A nanobody against YtxJ, one candidate at a time

The target was YtxJ, a redox-active protein of the bacillithiol system from Membranihabitans, or possibly one domain of it. The site combined a strand, the C-terminal helix and nearby loops.

Target sequence: MKNIKELQSTEDLDLLIERSKEKPQIIFKHSTSCSISAFVKNRVYKQLKSDSQDLDFNYLDLIQYRNISNLIADRFQVIHESPQIIVVSKGQSIYNASHLDISMDALPVVLEKIS

Starting nanobody: QVQLVESGGGLVQAGGSLKVSCAASGRTSSINVMAWFRQAPGKEREFVSGINRDGRTRYADSVKGRFTISRDNTKNTVSLQMDSLKPEDTAVYYCAAVGPNYGPSDDPKLYDYWGQGTQVTVSS

Computed backbone of the complex, before any changes:
């Protein structure tokens, strides 16, 4: 079973940044009021459940936690999109994809580059 | 496939200026980021500056304020204007590039394409 953390505070984001110094962190931003975001989330979660890779996956409800979503965009200098996936390594965003461009198949390639 | 060719290296006195350029050819439409790295003898290759297709830039702290990266998407070239040069800037300067969804990164492992490098020597 994959470990999915939820980002609900600025402290959660600070801890994510610290963890990214040792292991890449994946942020998935989801809008609970958007059907495209819901479709993408269901696909991502199905792939996470079946994927044998050990991924550090962090979920953000961007409607409930807009302040955290804004802080992510500012801290990592990534334009906010919904839905959006961001890969953070050593405190910096190295990859992002949005909307229907989001693919879990891309993550192994990104992670391989930095291993 | 993408090929990167650097030019413009040379010998310059400390305090002087030099411009290095990199031309990309091949499937250049797939490139989002172009960047400069440098490697001095006995040291690891280090990030200098990067720029994406939209003009977003990043600089290493050691060159910020002295170096300026610029990009011409129609000519598929990136340039690095190096001002106020110091002997510590002496290195082989490498052009690097990577495709979509990546930002300007200081990690050389993220870059798929590399040039052969151009020597910059700063005399005291």
């Amino acid at each position: 079973m994959k470990n999915i953390k939820e980002l609900q505070s600025t402290e959660d984001l600070d801890l994510l940044i610290e963890r990214s110094k040792e292991k890449p962190q994946i942020i998935f931003k989801h809008s609970t009021s958007c059907s495209i975001s819901a479709f993408v989330k269901n696909r991502v979660y199905k792939q996470l459940k079946s994927d044998s890779q050990d991924l550090d996956f962090n979920y953000l409800d961007l409607i409930q936690y807009r302040n955290i979503s804004n802080l992510i965009a500012d801290r990592f200098q990534v334009i906010h999109e919904s839905p959006q996936i961001i890969v953070v390594s050593k405190g910096q965003s190295i990859y992002n994809a949005s909307h229907l461009d989001i693919s879990m198949d891309a993550l192994p390639v990104v992670l391989e580059k930095i291993s | 496939q993408v090929q990167l060719v650097e030019s413009g290296g040379g010998l310059v006195q400390a305090g002087g200026s030099l411009k290095v350029s990199c031309a990309a050819s091949g499937r250049t439409s797939s490139i989002n980021v172009m960047a400069w790295f440098r490697q001095a003898p006995g040291k690891e290759r280090e990030f200098v500056s990067g720029i994406n297709r939209d003009g977003r830039t990043r600089y290493a702290d050691s060159v910020k304020g002295r170096f300026t990266i610029s990009r011409d998407n129609t000519k598929n070239t990136v340039s690095l204007q190096m001002d106020s040069l110091k002997p510590e800037d002496t290195a082989v300067y490498y052009c690097a590039a990577v495709g979509p969804n990546y930002g300007p990164s200081d990690d050389p492992k993220l870059y798929d394409y590399w040039g052969q490098g151009t020597q910059v020597t700063v005399s005291s």

All structures and binding outcomes here were computed, not measured. The nanobody's CDR3 lay against the target's strand around Ile94 to Asn96 and its helix around Lys113, while CDR2 reached the target's Gln77. Each candidate was made from the template, meaning the best design so far, and edits were kept only if they improved on it.

The first edit was Asn101 to Ser in CDR3. The asparagine rested against target Tyr95 and Asn96 and hydrogen-bonded to Asn96 and Asp101. Introducing serine brought a decline in predicted binding. No reliable pose emerged, perhaps because serine was too short to cover that surface.

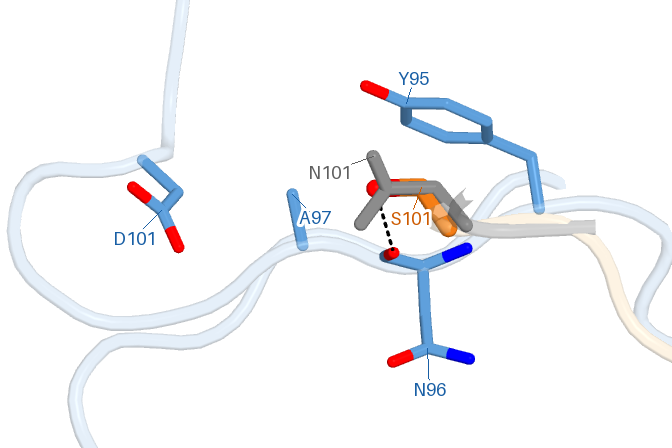
Binder Asn101 to Ser near target Tyr95, Asn96 and Asp101, with the old side chain gray, the new one orange and target residues blue. Here and below, any dashes link polar atoms that lie close in one sampled model; a bond that most other predictions lack is treated as absent in the text.

In CDR2, Arg56 to Lys changed a residue that leaned on target Gln77 and hydrogen-bonded to its backbone and side chain. With lysine installed, the nanobody was predicted to be about equivalent, so arginine stayed. Lysine kept only the backbone bond, suggesting that the other contacts mattered little.

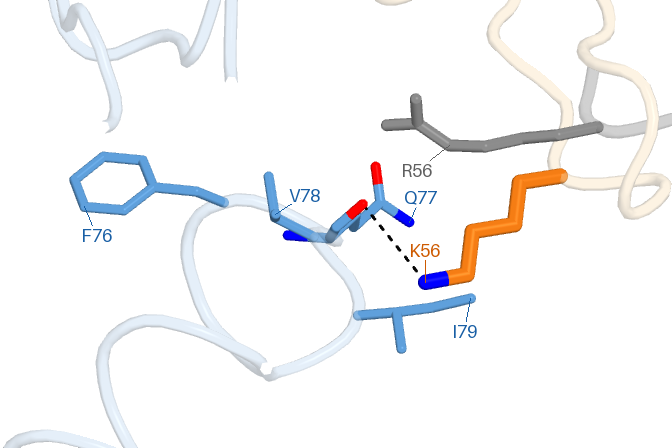
Binder Arg56 to Lys near target Gln77, Val78 and Ile79.

Back in CDR3, Lys109 to Arg altered a residue hydrogen-bonded to the backbone of the target's terminal Ser115. Against the template, this candidate ranked higher for predicted binding and replaced it. Arginine bonded to the backbones of both Ile114 and Ser115 and lay against Ile114. Its broad guanidinium group probably gained enough there to outweigh the nearby positive charge of target Lys90.

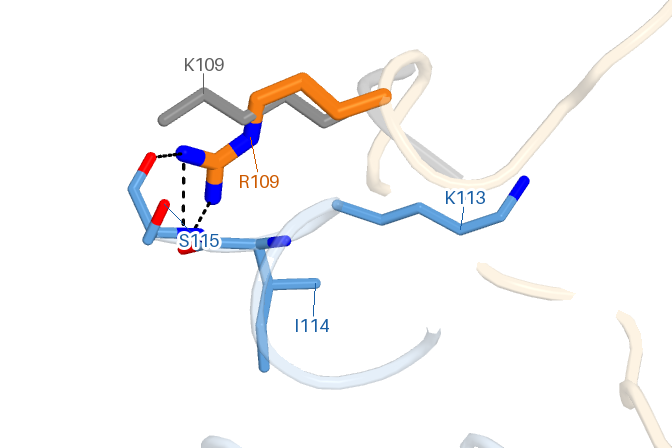
Binder Lys109 to Arg near target Lys113, Ile114 and Ser115.

Tyr102 to Val replaced a CDR3 ring nestled against target Tyr95, Val110 and Lys113. The edit produced a steep decline in modelled binding. There was no trustworthy pose, and a small branched residue probably could not bridge strand and helix.

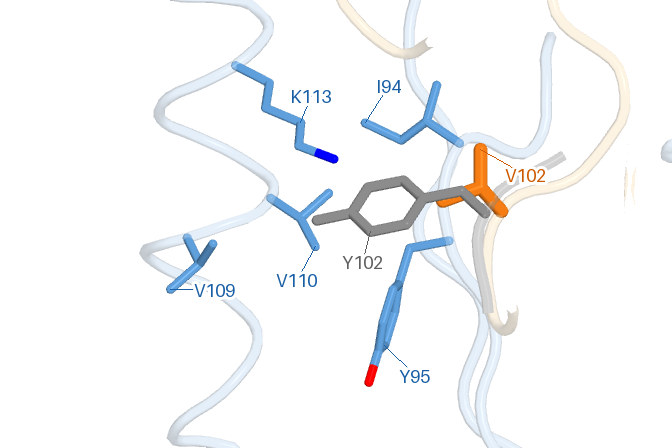
Binder Tyr102 to Val near target Tyr95, Val110 and Lys113.

Tyr102 to Ile put a larger aliphatic residue in place of the same ring. With it, the nanobody was a poorer predicted binder than the template. Isoleucine only grazed target Ile94 and Tyr95, so hydrophobicity apparently could not substitute for the ring's reach and flat face.

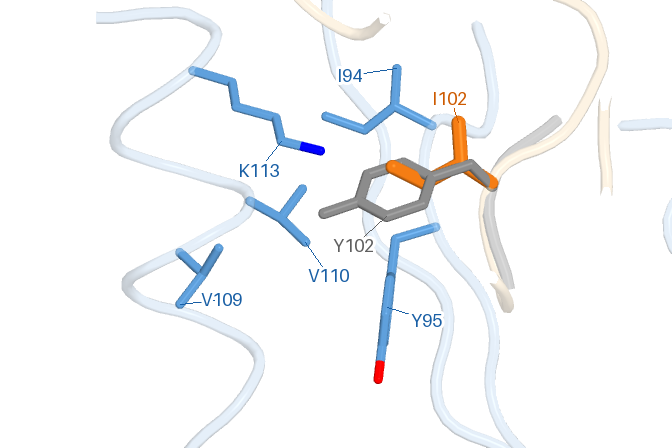
Binder Tyr102 to Ile near target Ile94, Tyr95 and Val110.

Arg109 to Phe exchanged the residue holding target Ile114 and Ser115. This candidate ranked far below the template for predicted binding and could not be placed with confidence. The likely reason was that a phenyl ring cannot donate hydrogen bonds to backbone oxygens.

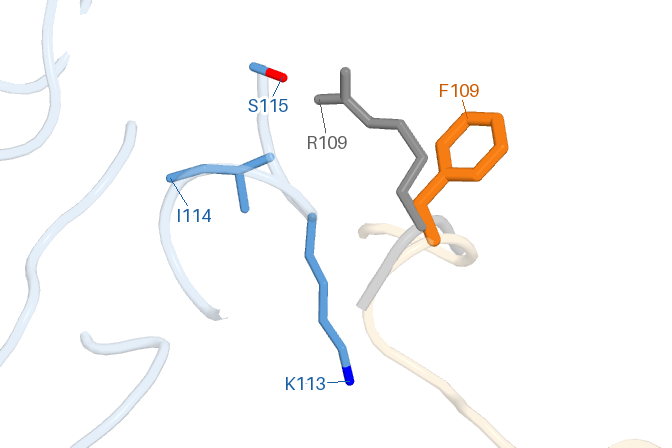
Binder Arg109 to Phe near target Ile114 and Ser115.

Asp112 to Lys reversed the charge of the CDR3 residue salt-bridged to target Lys113. Introducing it brought a large drop in predicted binding. No dependable pose was found, plausibly because an attractive pair had become two repelling lysines.

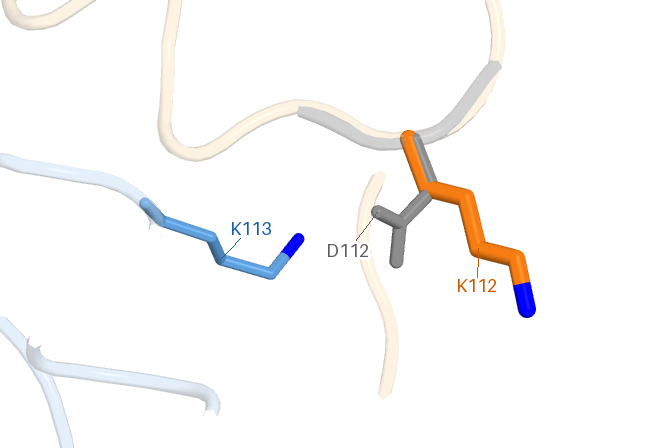
Binder Asp112 to Lys, overlaid on the template's pose, near target Lys113.

Asn101 to Ile changed the residue lying along target Tyr95 and Asn96 and bonding to Asn96 and Asp101. With isoleucine installed, the nanobody was predicted to be far inferior. Its placement was uncertain, but a branched, nonpolar side chain may have suited this partly polar patch badly.

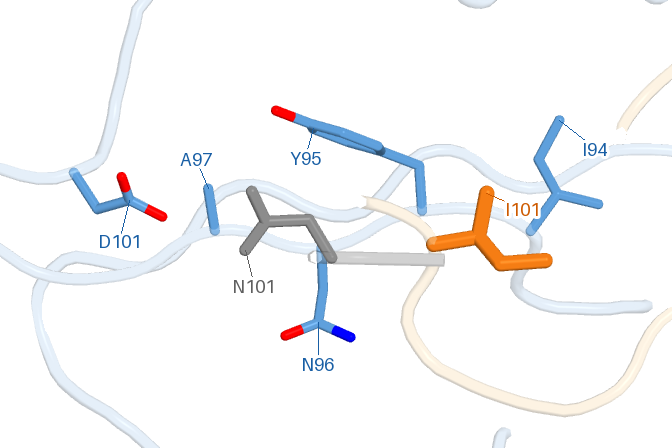
Binder Asn101 to Ile, overlaid on the template's pose, near target Tyr95, Asn96 and Asp101.

Asp112 to Glu lengthened the partner of target Lys113 while keeping its charge. Compared with the template, it ranked lower for predicted binding. Glutamate made no lasting contact, and binder Leu110 lost its backbone hydrogen bond to Lys113. The geometry of the salt bridge seemed to matter along with its charge.

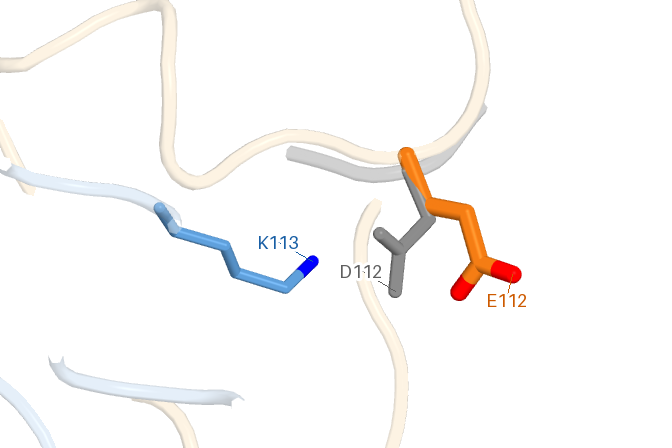
Binder Asp112 to Glu near target Lys113.

Gly103 to Asn added a side chain where the CDR3 backbone paired with that of target Ile94. The edit improved predicted binding and was carried forward. Asparagine preserved the pairing, packed against target Ser93 and Ile94, and hydrogen-bonded to Asn96 and to Ser93's side chain and backbone. Its amide probably engaged polar groups that glycine could not reach.

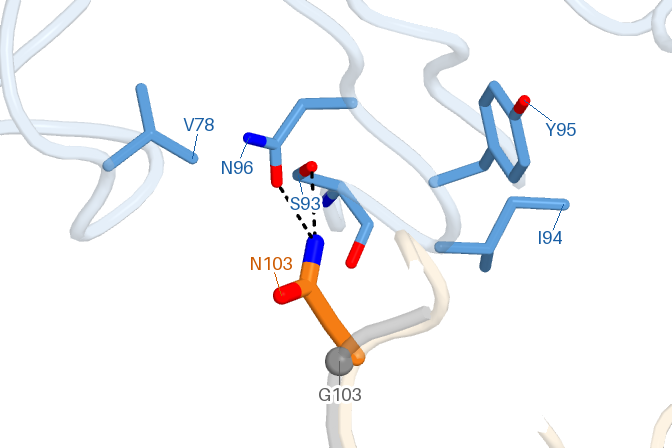
Binder Gly103 to Asn near target Ser93, Ile94 and Asn96.

Arg58 to Leu altered a CDR2 residue that just brushed target Gln92. With leucine in place, predicted binding was much weaker and no convincing pose remained. So light a contact did not explain so large a loss.

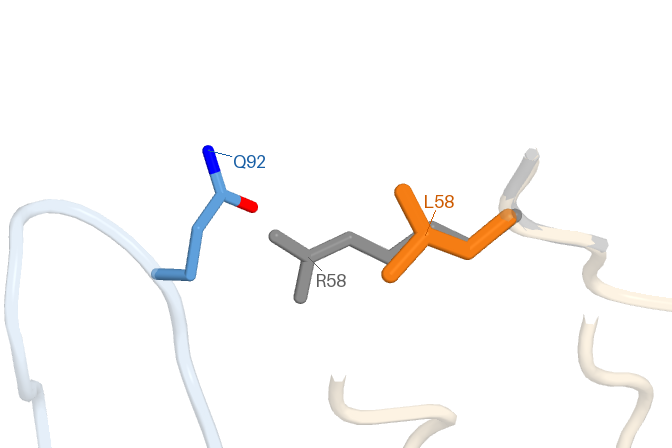
Binder Arg58 to Leu, overlaid on the template's pose, near target Gln92.

Arg109 to Asp put an acid where arginine bonded to the backbones of target Ile114 and Ser115. The candidate fell far below the template in predicted binding. Aspartate merely skimmed target Lys113. It was short, offered no side-chain donor, and may have been repelled by the target's terminal carboxylate.

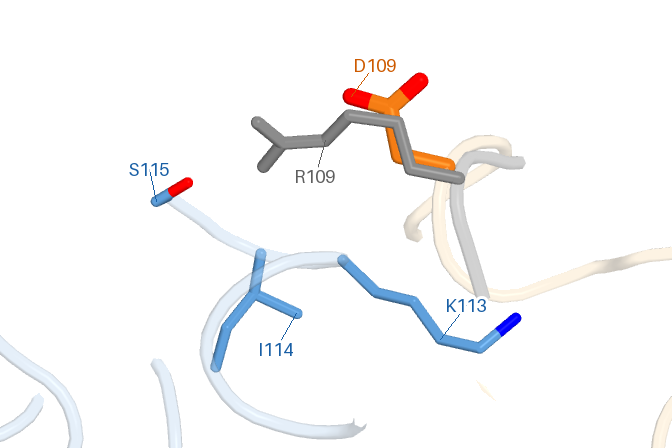
Binder Arg109 to Asp near target Lys113, Ile114 and Ser115.

Asn101 to Tyr enlarged a residue that now touched target Tyr95, Asn96 and Ala97 and bonded to the Asn96 backbone. Introducing tyrosine caused a sharp decline in computed binding. No pose was reliable, and the long phenolic side chain may not have fitted against the strand.

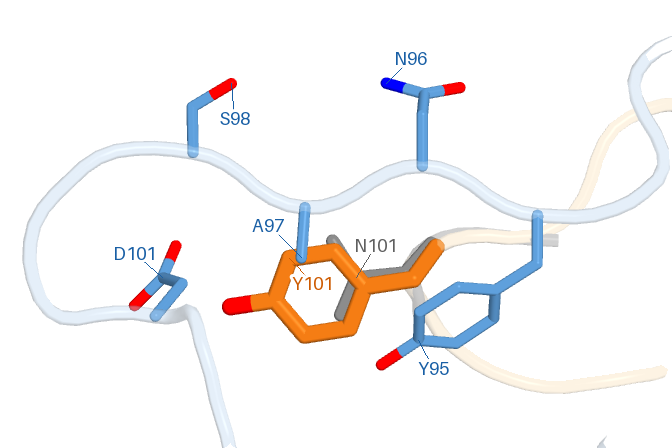
Binder Asn101 to Tyr, overlaid on the template's pose, near target Tyr95, Asn96 and Ala97.

Ser105 to Gly and Asp112 to Gln came together in CDR3, where the serine grazed target Ile94 and the aspartate paired with Lys113. With both installed, the nanobody was a far poorer predicted binder. Neither new residue held a contact, and hydrogen bonds vanished from binder Arg56, Asn103 and Arg109 to target Gln77, Asn96 and Ser115, respectively. The missing salt bridge, a more flexible loop or both could have loosened the interface.

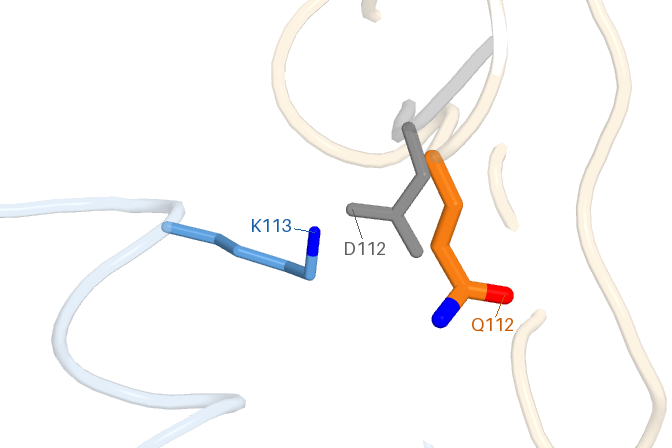
Binder Asp112 to Gln near target Lys113.

Val98 to Trp enlarged a CDR3 residue in faint contact with target Lys113. Against the template, it ranked much lower for predicted binding, with no credible pose. The contacts offered little explanation, though the indole may have distorted the loop.

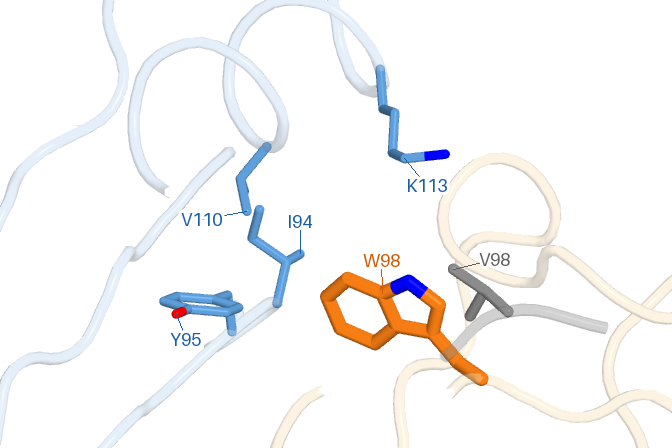
Binder Val98 to Trp near target Tyr95, Val110 and Lys113.

Ser105 to Trp was paired with Arg109 to Tyr, changing the residues that brushed target Ile94 and held Ile114 and Ser115. Together they brought a large decline in predicted binding. The nanobody adopted a different pose, with Trp105 grazing target Glu81 and Tyr109 against target Ser33. Losing arginine's bonds may have released the original pose, although neither edit was tested alone.

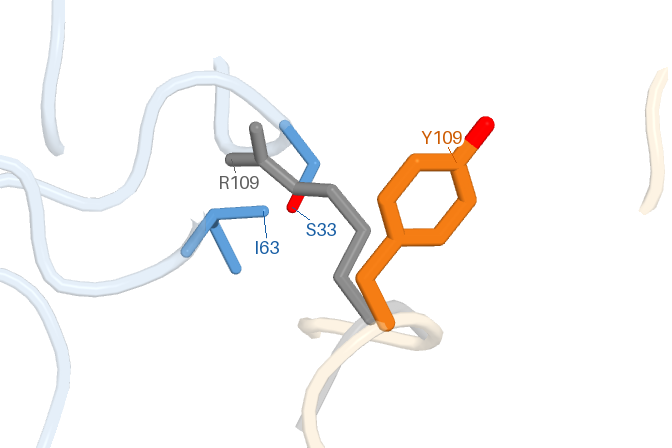
Binder Arg109 to Tyr near target Ser33 and Ile63, with the template overlaid on the candidate's pose.

Arg56 to Ile came with Asn101 to His. The arginine lay against target Gln77 and bonded to its backbone, while the asparagine lay along Tyr95 to Ala97. With both installed, the nanobody was a superior predicted binder and became the template. His101 kept the bonds to the Asn96 backbone and packed against target Tyr95, Ala97 and Asp101. Ile56 scarcely reached Gln77, while binder Arg58 settled against target Gln92. A compact polar ring may have suited the strand, but the gain could not be assigned to either edit alone.

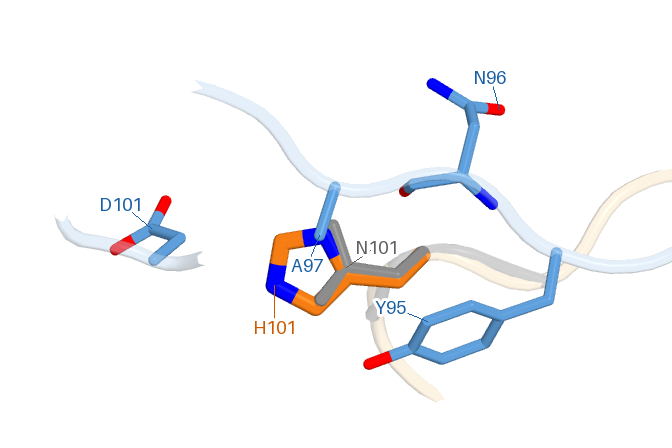
Binder Asn101 to His near target Tyr95, Asn96, Ala97 and Asp101.

That candidate was the best overall, carrying Arg56 to Ile, Asn101 to His, Gly103 to Asn and Lys109 to Arg. Its predicted binding was far better than the starting nanobody's, and its modelled interface was moderately confident.

Final nanobody: QVQLVESGGGLVQAGGSLKVSCAASGRTSSINVMAWFRQAPGKEREFVSGINRDGITRYADSVKGRFTISRDNTKNTVSLQMDSLKPEDTAVYYCAAVGPHYNPSDDPRLYDYWGQGTQVTVSS

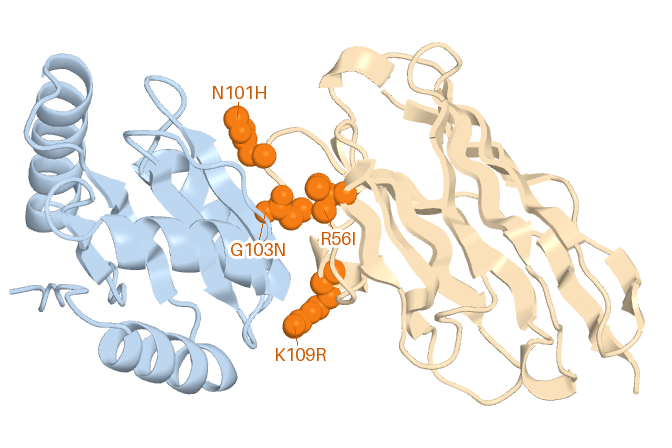
The final complex, with the target pale blue, the binder pale orange and side chains that differ from the start as orange spheres.

The predictions favored a CDR3 that held the target's strand and helix together. Along the strand, they favored backbone pairing supported by compact hydrogen-bonding side chains: asparagine at binder position 103, and asparagine or histidine at 101, the latter tested only alongside Ile56. Binder Tyr102 and the unedited Leu110 supplied aromatic and aliphatic packing between strand and helix. At the helix end, the preference was for binder Asp112 opposite target Lys113, and binder Arg109 donating hydrogen bonds to the terminal backbone. In CDR2, position 56 tolerated change, whereas Arg58 was better retained.

The predictions disfavored serine, isoleucine or tyrosine at binder position 101, branched aliphatics at 102, aromatic or acidic residues at 109, and anything tried in place of Asp112, even glutamate. Leucine at 58 and tryptophan at 98 also fared badly, so a residue that hardly touched the target was not necessarily free to change.